# Mutations in a helical minibinder against a Sessilibacter corallicola nucleotidyltransferase

The starting design was a three-helix, 92-residue minibinder that had no dependable modelled position on its target, a nucleotidyltransferase family protein from Sessilibacter corallicola. All structures and binding effects described here were predicted, not measured.

Target sequence: MSSSSASADLTNSCLVNPDIANLVARKLPEVRDLCIRFRVQELYLFGSAVDGRFSNETSDVDFLVDFGCLEPLLLDEYWLKLWLALQSVYARPVDLVLKKNATDPGFKRYLELYKVSVFNHSEAG

Starting binder sequence: MGKEELFEKFQKLFQEAFRELSGADPEDAEDVYDDNIKQIEEMVDEIRKEVGDDDDDDDEEIAERIERLFKTFEKALEEILEEVKEKDKKKR

Predicted structure:
């Protein structure tokens, strides 16, 4: 089973900067391994990388993560370790937002419009 | 303050601390680390004091969870501090 569908989604989005899509796509194998290691259910890219606002000088890479039914203490640890690992992978600041904490209606609407799937455990398993 | 709002607030503080330290000049790194850790620690202490005055079991559980998360974050941030300080050594 290939992970190329996530790469194709990034490059096919009309709002994603092609250079940023290639940056994210080149590291997807490493990101996928991290998601498996830390029991991620879903991972999405959002923010300036996908909404047309990306600036190479100062832009963070923004991820939305859902760990599913992970125990609270383990969730805290895995969130922190995943966040640190993603910053190392992309060599720039990363915001890692828990999906369960994204409760503001305006932000949820934004995510539904702009988020792009990077990893889905159901497709992996 | 609700449990999810308190947890979200701590996550944002952790992310800001990490961002500031990762971008710090090596000569400033130790001060940036100390200032951010002190700020977060003060918030943890305030929560512990409020739980001590209140017999709500849910508040006590969240305080313990926040303390464990803070200890994990402190260790991770210390590793970043050492990496930032080593950048200066490599330039020599």
């Amino acid at each position: 089973m290939s992970s190329s569908s996530a790469s194709a989604d990034l490059t096919n989005s009309c709002l994603v900067n092609p250079d940023i899509a290639n940056l994210v796509a080149r590291k997807l194998p490493e990101v996928r391994d991290l998601c498996i290691r830390f029991r991620v259910q879903e991972l999405y890219l959002f923010g300036s990388a996908v909404d047309g606002r990306f600036s190479n000088e100062t832009s963070d890479v923004d991820f939305l993560v859902d760990f599913g039914c992970l125990e609270p203490l383990l969730l805290d640890e895995y969130w922190l370790k995943l966040w640190l690992a993603l910053q190392s992978v992309y060599a720039r600041p990363v915001d890692l937002v828990l999906k369960k904490n994204a409760t503001d209606p305006g932000f949820k609407r934004y995510l539904e419009l702009y988020k792009v799937s990077v990893f889905n455990h159901s497709e992996a398993g | 303050m609700g449990k999810e709002e308190l947890f979200e607030k701590f996550q944002k503080l952790f992310q800001e601390a990490f961002r500031e330290l990762s971008g710090a000049d090596p000569e400033d790194a130790e001060d940036v680390y100390d200032d951010n850790i002190k700020q977060i620690e003060e918030m943890v202490d305030e929560i512990r004091k409020e739980v001590g005055d209140d017999d709500d079991d849910d508040d006590e559980e969240i305080a313990e969870r926040i303390e464990r998360l803070f200890k994990t974050f402190e260790k991770a941030l210390e590793e970043i501090l050492e990496e930032v300080k080593e950048k200066d050594k490599k330039k020599r």

Each variant was built on and compared with the parent, the best design up to that point. Mutations always refer to the binder, and the parent stayed the same unless a change is stated.

## 1. Arginine 65 to phenylalanine

Arg65, in helix 3, had no assignable target contacts. Replacing it with phenylalanine was expected to reduce affinity. The binder's placement stayed uncertain, leaving no structural explanation.

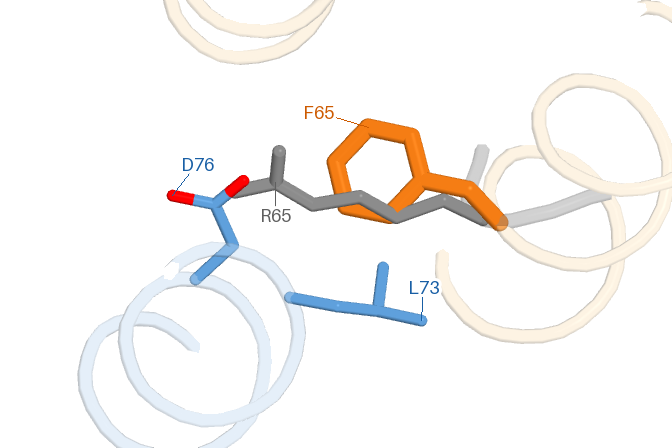
Arginine 65 (gray) to phenylalanine (orange) near target Leu73 and Asp76 (blue), with the old binder laid onto the new pose. Only one of the repeated predictions is pictured each time, with dashes for its possible hydrogen bonds; some don't hold up in repeat predictions, and the text doesn't count them.

## 2. Glutamine 11 to leucine

Gln11, in helix 1, likewise had no established partner. Reduced affinity was predicted for leucine. Adding an aliphatic side chain here did not settle the binder on the target.

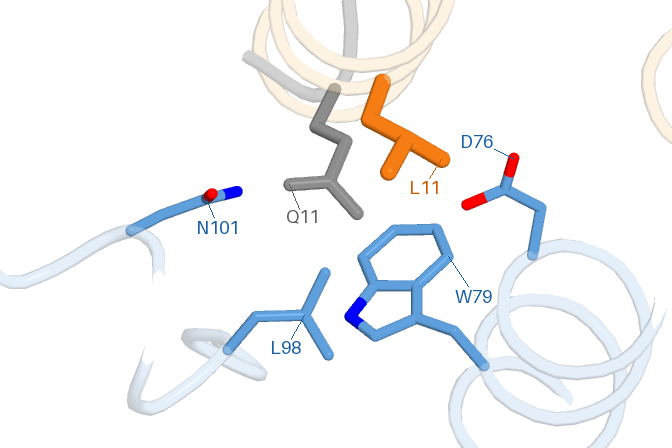
Glutamine 11 to leucine, with target Asp76, Trp79, Leu98 and Asn101.

## 3. Phenylalanine 18 to lysine

Lysine replaced Phe18, a helix 1 residue whose contacts were also undefined. The mutation was expected to reduce affinity. No reliable complex emerged, although exchanging a ring for a charge may have removed useful nonpolar surface.

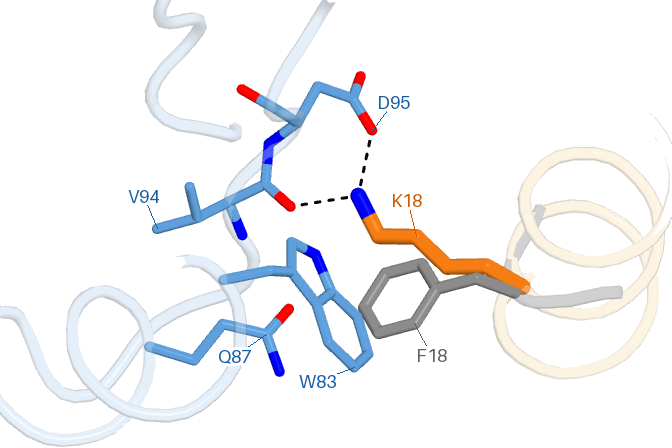
Phenylalanine 18 to lysine near target Trp83, Gln87, Val94 and Asp95, with the old binder laid onto the new pose.

## 4. Glutamine 11 to tyrosine

Gln11, still without known contacts, was changed to tyrosine. This was expected to enhance affinity greatly, and the variant became the parent.

The binder now took a defined position, with Tyr11 lying against target Trp79 and Leu98 and hydrogen bonding to target Asp76. Tyrosine probably suited the site because its ring covered nonpolar surface while its hydroxyl reached a polar partner, a combination leucine could not offer.

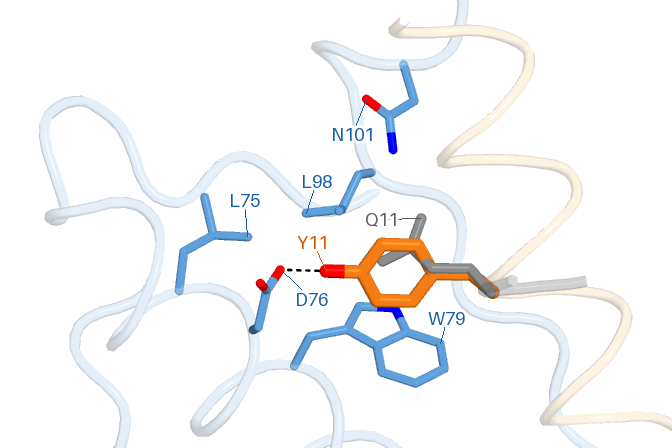
Glutamine 11 to tyrosine, with target Leu75, Asp76, Trp79, Leu98 and Asn101.

## 5. Glutamate 8 to lysine

Glu8, in helix 1, rested against target Asn101. Reversing its charge with lysine was expected to reduce affinity sharply. Lys8 kept that contact and binder Thr72 gained one with target Leu80, so the contacts did not explain the decline. A positive charge may have been unwelcome near target Lys100.

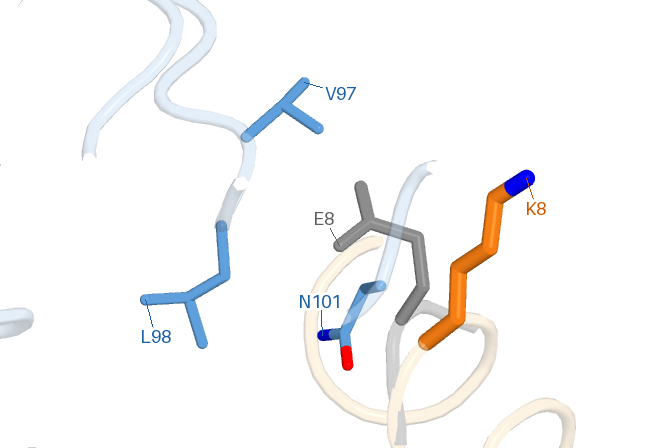
Glutamate 8 to lysine, with target Val97, Leu98 and Asn101.

## 6. Phenylalanine 18 to methionine

In this parent, Phe18 packed against target Trp83 and Leu84. A large reduction in affinity was predicted for methionine. The binder lost its defined position, suggesting that a flexible nonpolar chain could not replace a broad, rigid ring.

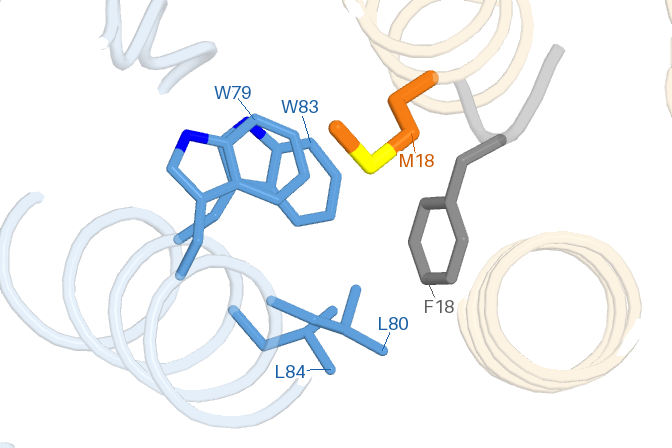
Phenylalanine 18 to methionine, with target Trp79, Leu80, Trp83 and Leu84.

## 7. Phenylalanine 73 to valine

Binder Phe73, in helix 3, leaned on target Trp79. Shortening it to valine was expected to reduce affinity substantially. The complex could no longer be modelled reliably. Valine probably lacked the reach to meet the tryptophan, and its branched shape is also less suited to helices.

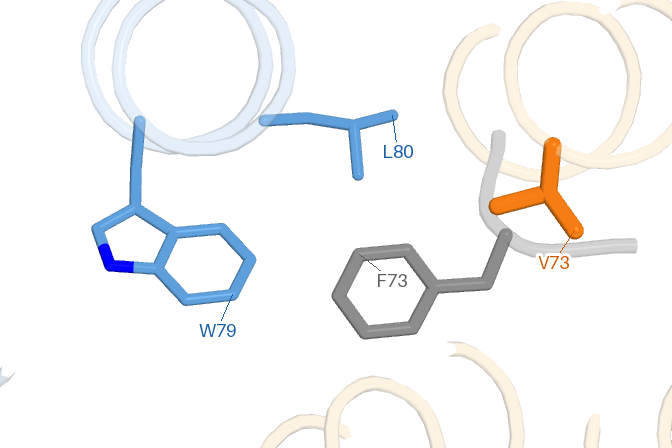
Phenylalanine 73 to valine, with target Trp79 and Leu80.

## 8. Mutations at positions 4, 8, 15 and 19

This variant changed glutamate 4 to asparagine, glutamate 8 to tyrosine, glutamine 15 to tyrosine and arginine 19 to glutamine, all in helix 1. Glu4 grazed target Lys100, Asn101 and Thr103, and Glu8 met Asn101. Gln15 lay against target Trp79 and Trp83, hydrogen bonding to Trp83 and the Leu96 backbone. Arg19 touched target Pro93, hydrogen bonded to the Val94 backbone and formed a salt bridge with Asp95.

Together, the mutations were expected to reduce affinity greatly. The binder's placement became uncertain. Disruption of the polar links at positions 15 and 19 was a plausible cause, but no mutation was isolated.

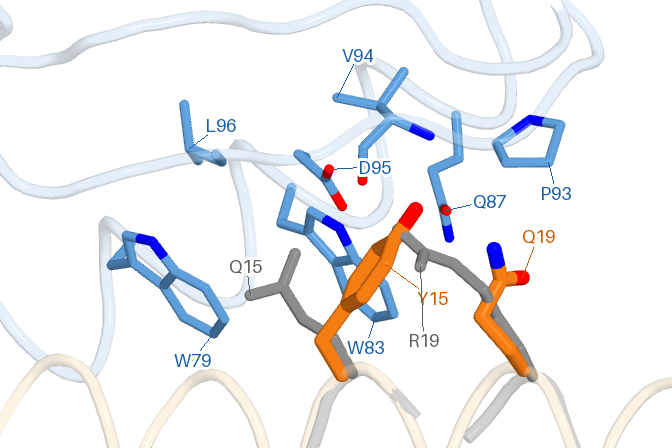
Glutamine 15 to tyrosine and arginine 19 to glutamine near target Trp79, Trp83 and Pro93 through Leu96, with the variant laid onto the parent's pose.

## 9. Threonine 72 to leucine

Binder Thr72, in helix 3, only brushed target Leu80. Leucine was expected to enhance affinity, and this variant became the parent.

Leu72 packed against target Asp76, Glu77 and Leu80, and binder Arg65 no longer sat close to the similarly charged target Lys100. The longer, helix-favoring side chain probably filled space that threonine had left open.

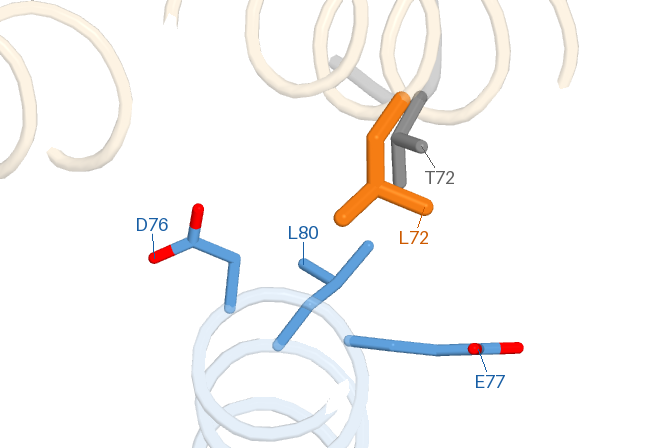
Threonine 72 to leucine, with target Asp76, Glu77 and Leu80.

## 10. Phenylalanine 14 to valine

Phe14, in helix 1, spanned target Trp79, Leu80 and Trp83. With valine in its place, a steep reduction in affinity was predicted. Val14 reached only Trp79. Binder Phe18 picked up a contact with target Leu80, but apparently could not compensate for the missing ring at the center of the patch.

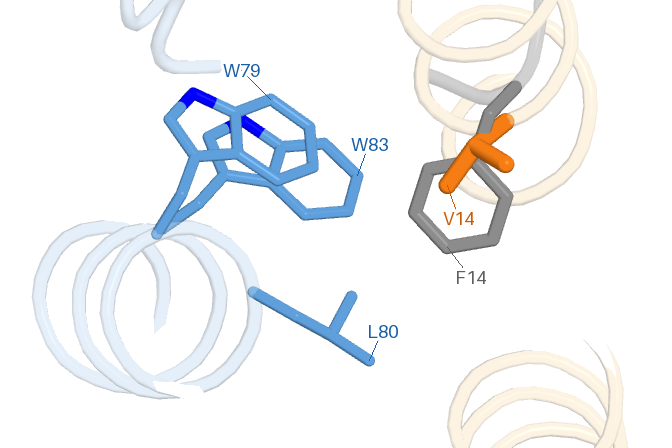
Phenylalanine 14 to valine, with target Trp79, Leu80 and Trp83.

## 11. Mutations at positions 18, 19, 40 and 49

The mutations were phenylalanine 18 to tyrosine, arginine 19 to histidine, isoleucine 40 to leucine and lysine 49 to arginine. Phe18 contacted target Trp83 and Leu84, while Arg19 bonded to the target's Val94 backbone and Asp95 side chain. Ile40 and Lys49, in helix 2, had no persistent target contacts.

The combination was expected to enhance affinity and was carried forward as the parent.

Tyr18 preserved the ring's contacts, His19 packed against target Trp83 and Pro93, and binder Lys12 took over the salt bridge to target Asp95. Binder Arg65 stopped packing against target Asp76, and the helix 2 residues stayed off the interface. Fuller coverage of Trp83 may have helped, but no single mutation could be credited.

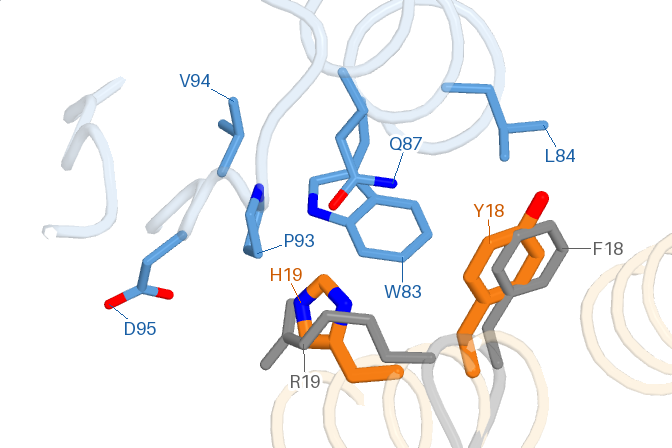
Arginine 19 to histidine and phenylalanine 18 to tyrosine, with target Trp83, Leu84, Gln87, Pro93, Val94 and Asp95.

## 12. Mutations at positions 8, 11, 18 and 76

This variant combined glutamate 8 to arginine, tyrosine 11 to arginine, tyrosine 18 to arginine and alanine 76 to serine. On the target, Glu8 touched Asn101, Tyr11 engaged Asp76, Trp79 and Leu98, and Tyr18 covered Trp83 and Leu84. Binder Ala76, in helix 3, met target Leu80.

Affinity was expected to fall greatly. No dependable binding position remained. Putting charges in place of two rings on a largely nonpolar surface was a likely contributor, though the effects could not be separated.

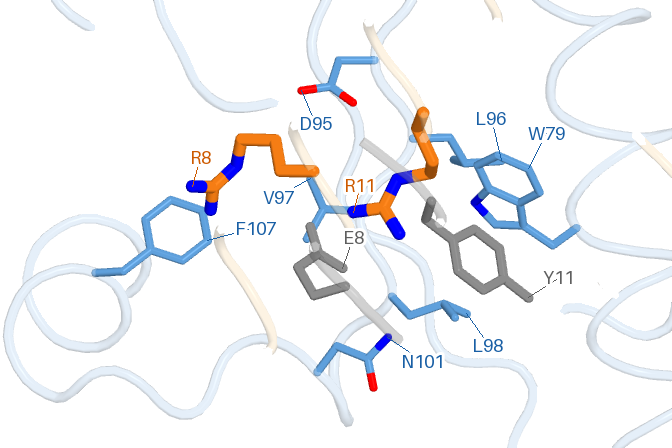
Tyrosine 11 to arginine and glutamate 8 to arginine, with target Trp79, Asp95 through Leu98, Asn101 and Phe107.

## 13. Glutamate 64 to isoleucine

Glu64, in helix 3, made no lasting contact with the target. Isoleucine was expected to leave affinity about the same. Ile64 also stayed clear of the target, which probably explained the tolerance, although binder Arg65 resumed packing against target Asp76.

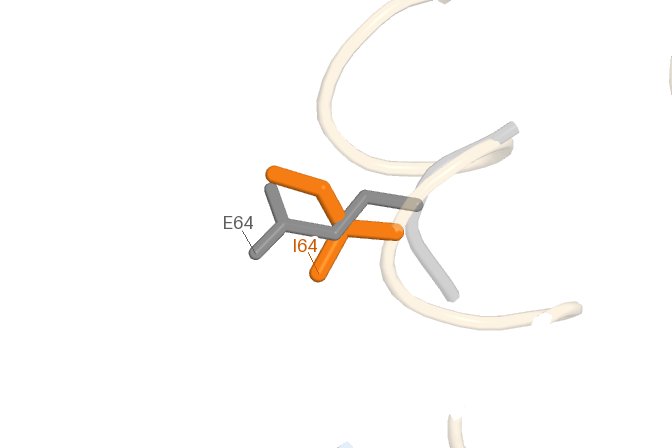
Glutamate 64 to isoleucine, with no target residue close enough to be drawn.

## 14. Aspartate 57 to proline

Asp57 lay in a binder loop without a regular target partner. Little change in affinity was predicted for proline. Pro57 gained no contacts, and the loop seemed to accept its rigidity. Binder Arg65 again approached target Lys100, at no evident cost.

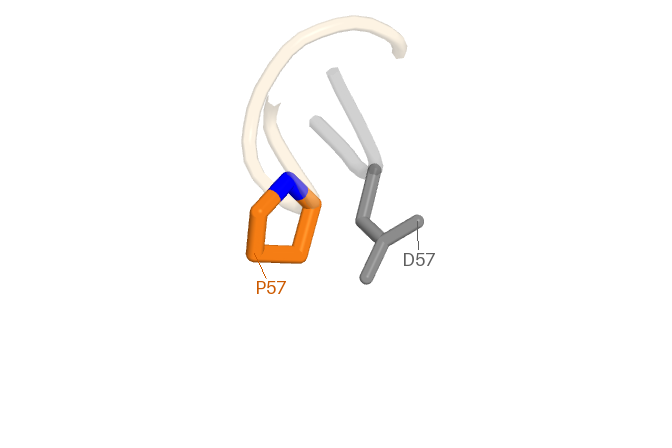
Aspartate 57 to proline, with no target residue near enough to be shown.

## 15. Mutations at positions 5, 8, 65 and 73

The changes were glutamate 5 to arginine, glutamate 8 to methionine, arginine 65 to isoleucine and phenylalanine 73 to proline. Glu5 skimmed target Thr103, and Glu8 touched target Asn101. Arg65 lay against target Pro72 and Leu73 and formed a salt bridge with target Asp76, while binder Phe73 met target Trp79.

The set was expected to reduce affinity markedly. The binder could not be placed with confidence. Proline may have distorted helix 3, and isoleucine could not form the salt bridge, but neither was tested alone.

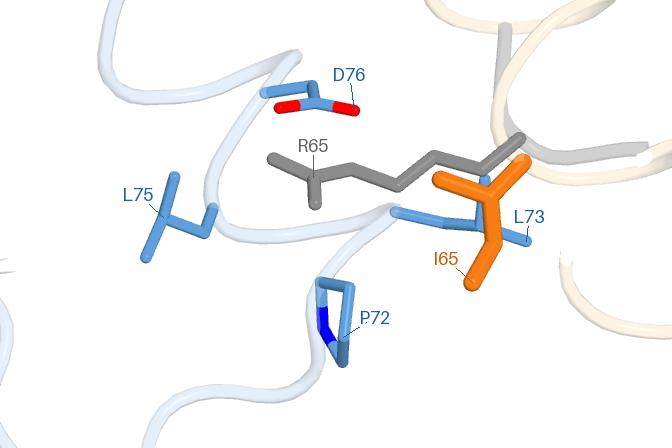
Arginine 65 to isoleucine near target Pro72, Leu73, Leu75 and Asp76, with the variant laid onto the parent's pose.

## 16. Tyrosine 11 to isoleucine

Tyr11 hydrogen bonded to target Asp76 and lay against target Trp79 and Leu98. Exchanging it for isoleucine was expected to reduce affinity greatly.

Ile11 retained only the Trp79 contact. Binder Lys12 also lost its salt bridge to target Asp95, and binder Gln15 lost its hydrogen bonds to target Trp83 and Leu96. The tyrosine thus appeared to position helix 1 so that its neighbors could bond.

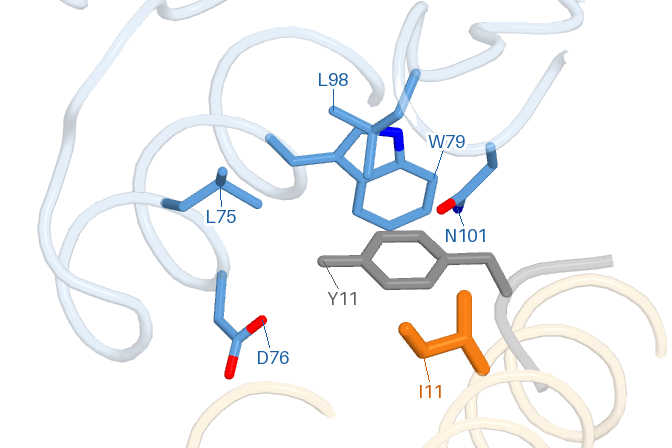
Tyrosine 11 to isoleucine, with target Leu75, Asp76, Trp79, Leu98 and Asn101.

## 17. Mutations at positions 5, 12, 15 and 65

This variant changed glutamate 5 to alanine, lysine 12 to asparagine, glutamine 15 to glutamate and arginine 65 to methionine. On the target, Glu5 lightly touched Thr103, Lys12 paired with Asp95, and Gln15 engaged Trp79, Trp83 and the Leu96 backbone. Arg65 contacted target Pro72, Leu73 and Asp76.

A large reduction in affinity was predicted. The complex became ill-defined, possibly through several losses at once: both salt-bridging residues were gone, and glutamate, unlike glutamine, normally cannot donate a hydrogen bond.

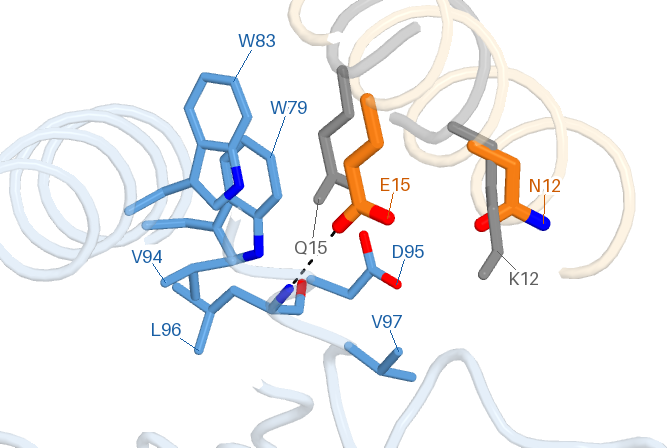
Glutamine 15 to glutamate and lysine 12 to asparagine, with target Trp79, Trp83 and Val94 through Val97.

## 18. Glutamate 8 to alanine

Glu8, which rested against target Asn101, was trimmed to alanine. Affinity was expected to remain essentially unchanged. Ala8 still touched Asn101, so the acidic group seemed dispensable. The earlier result with lysine therefore more likely reflected added positive charge or poor fit than the loss of glutamate.

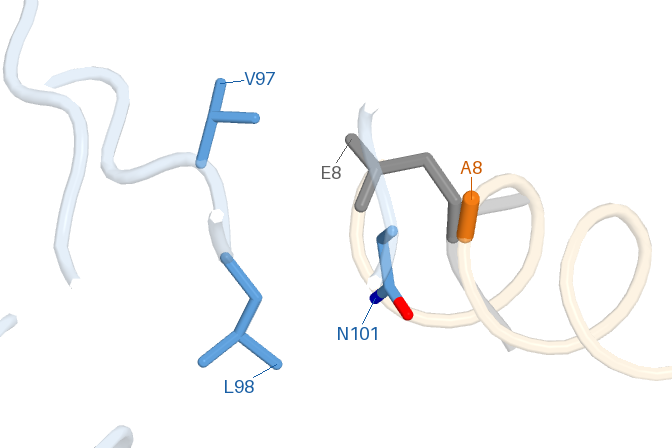
Glutamate 8 to alanine, with target Val97, Leu98 and Asn101.

## 19. Mutations at positions 7, 12, 69 and 73

The mutations were phenylalanine 7 to asparagine, lysine 12 to arginine, leucine 69 to alanine and phenylalanine 73 to tyrosine. Phe7 grazed target Asn101, Lys12 paired with target Asp95, Leu69 touched target Asp76, and binder Phe73 met target Trp79.

Collectively, they were expected to reduce affinity severely.

Asn7 and Ala69 kept their predecessors' contacts, and Tyr73 packed against target Trp79 and Leu80 while hydrogen bonding to the Asp76 backbone. However, Arg12 formed no salt bridge, and binder Leu72 lost contact with target Asp76. Those losses, or weaker packing within the binder, may have outweighed the gains, but no individual cause was established.

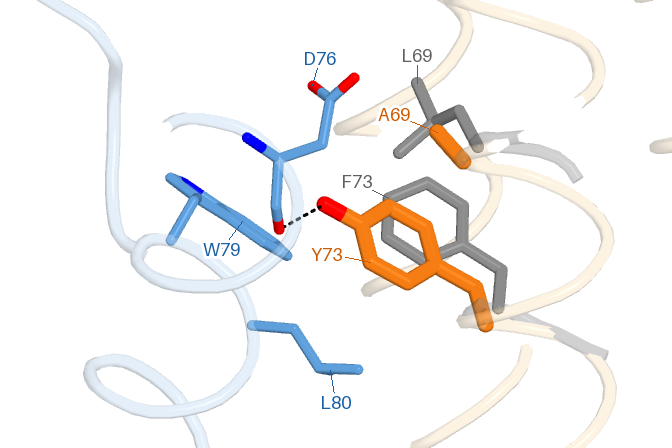
Phenylalanine 73 to tyrosine and leucine 69 to alanine, with target Asp76, Trp79 and Leu80.

## The resulting design and what the target favored

The best design was variant 11. It carried glutamine 11 to tyrosine, phenylalanine 18 to tyrosine, arginine 19 to histidine, isoleucine 40 to leucine, lysine 49 to arginine and threonine 72 to leucine. Its interface was modelled with confidence, and it was expected to have far higher affinity than the starting design.

Final binder sequence: MGKEELFEKFYKLFQEAYHELSGADPEDAEDVYDDNIKQLEEMVDEIRREVGDDDDDDDEEIAERIERLFKLFEKALEEILEEVKEKDKKKR

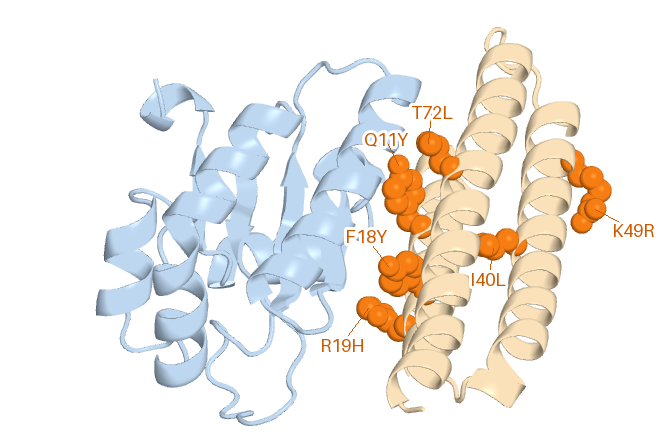
The final complex, with the target pale blue, the binder pale orange and side chains that differ from the start as orange spheres.

The predictions favored a binder whose helices 1 and 3 covered the target's nonpolar patch of Trp79, Leu80, Trp83 and Leu84. This called for aromatic rings at binder positions 14, 18 and 73, a leucine at 72, and above all a tyrosine at 11, able both to pack and to hydrogen bond to target Asp76.

Around that patch, the favored design used Gln15 to bond to target Trp83 and the Leu96 backbone, and His19 to cover target Trp83 and Pro93. Binder Lys12 and Arg65 supplied positive charges for target Asp95 and Asp76, respectively. Support for these residues was less direct, as it came mostly from combined mutations.

The predictions weighed against smaller or aliphatic replacements for the rings, and against lysine at binder position 8 or 18. Alanine at 8 was tolerated, and single mutations away from the interface, at 57 and 64, were expected to make little difference to affinity.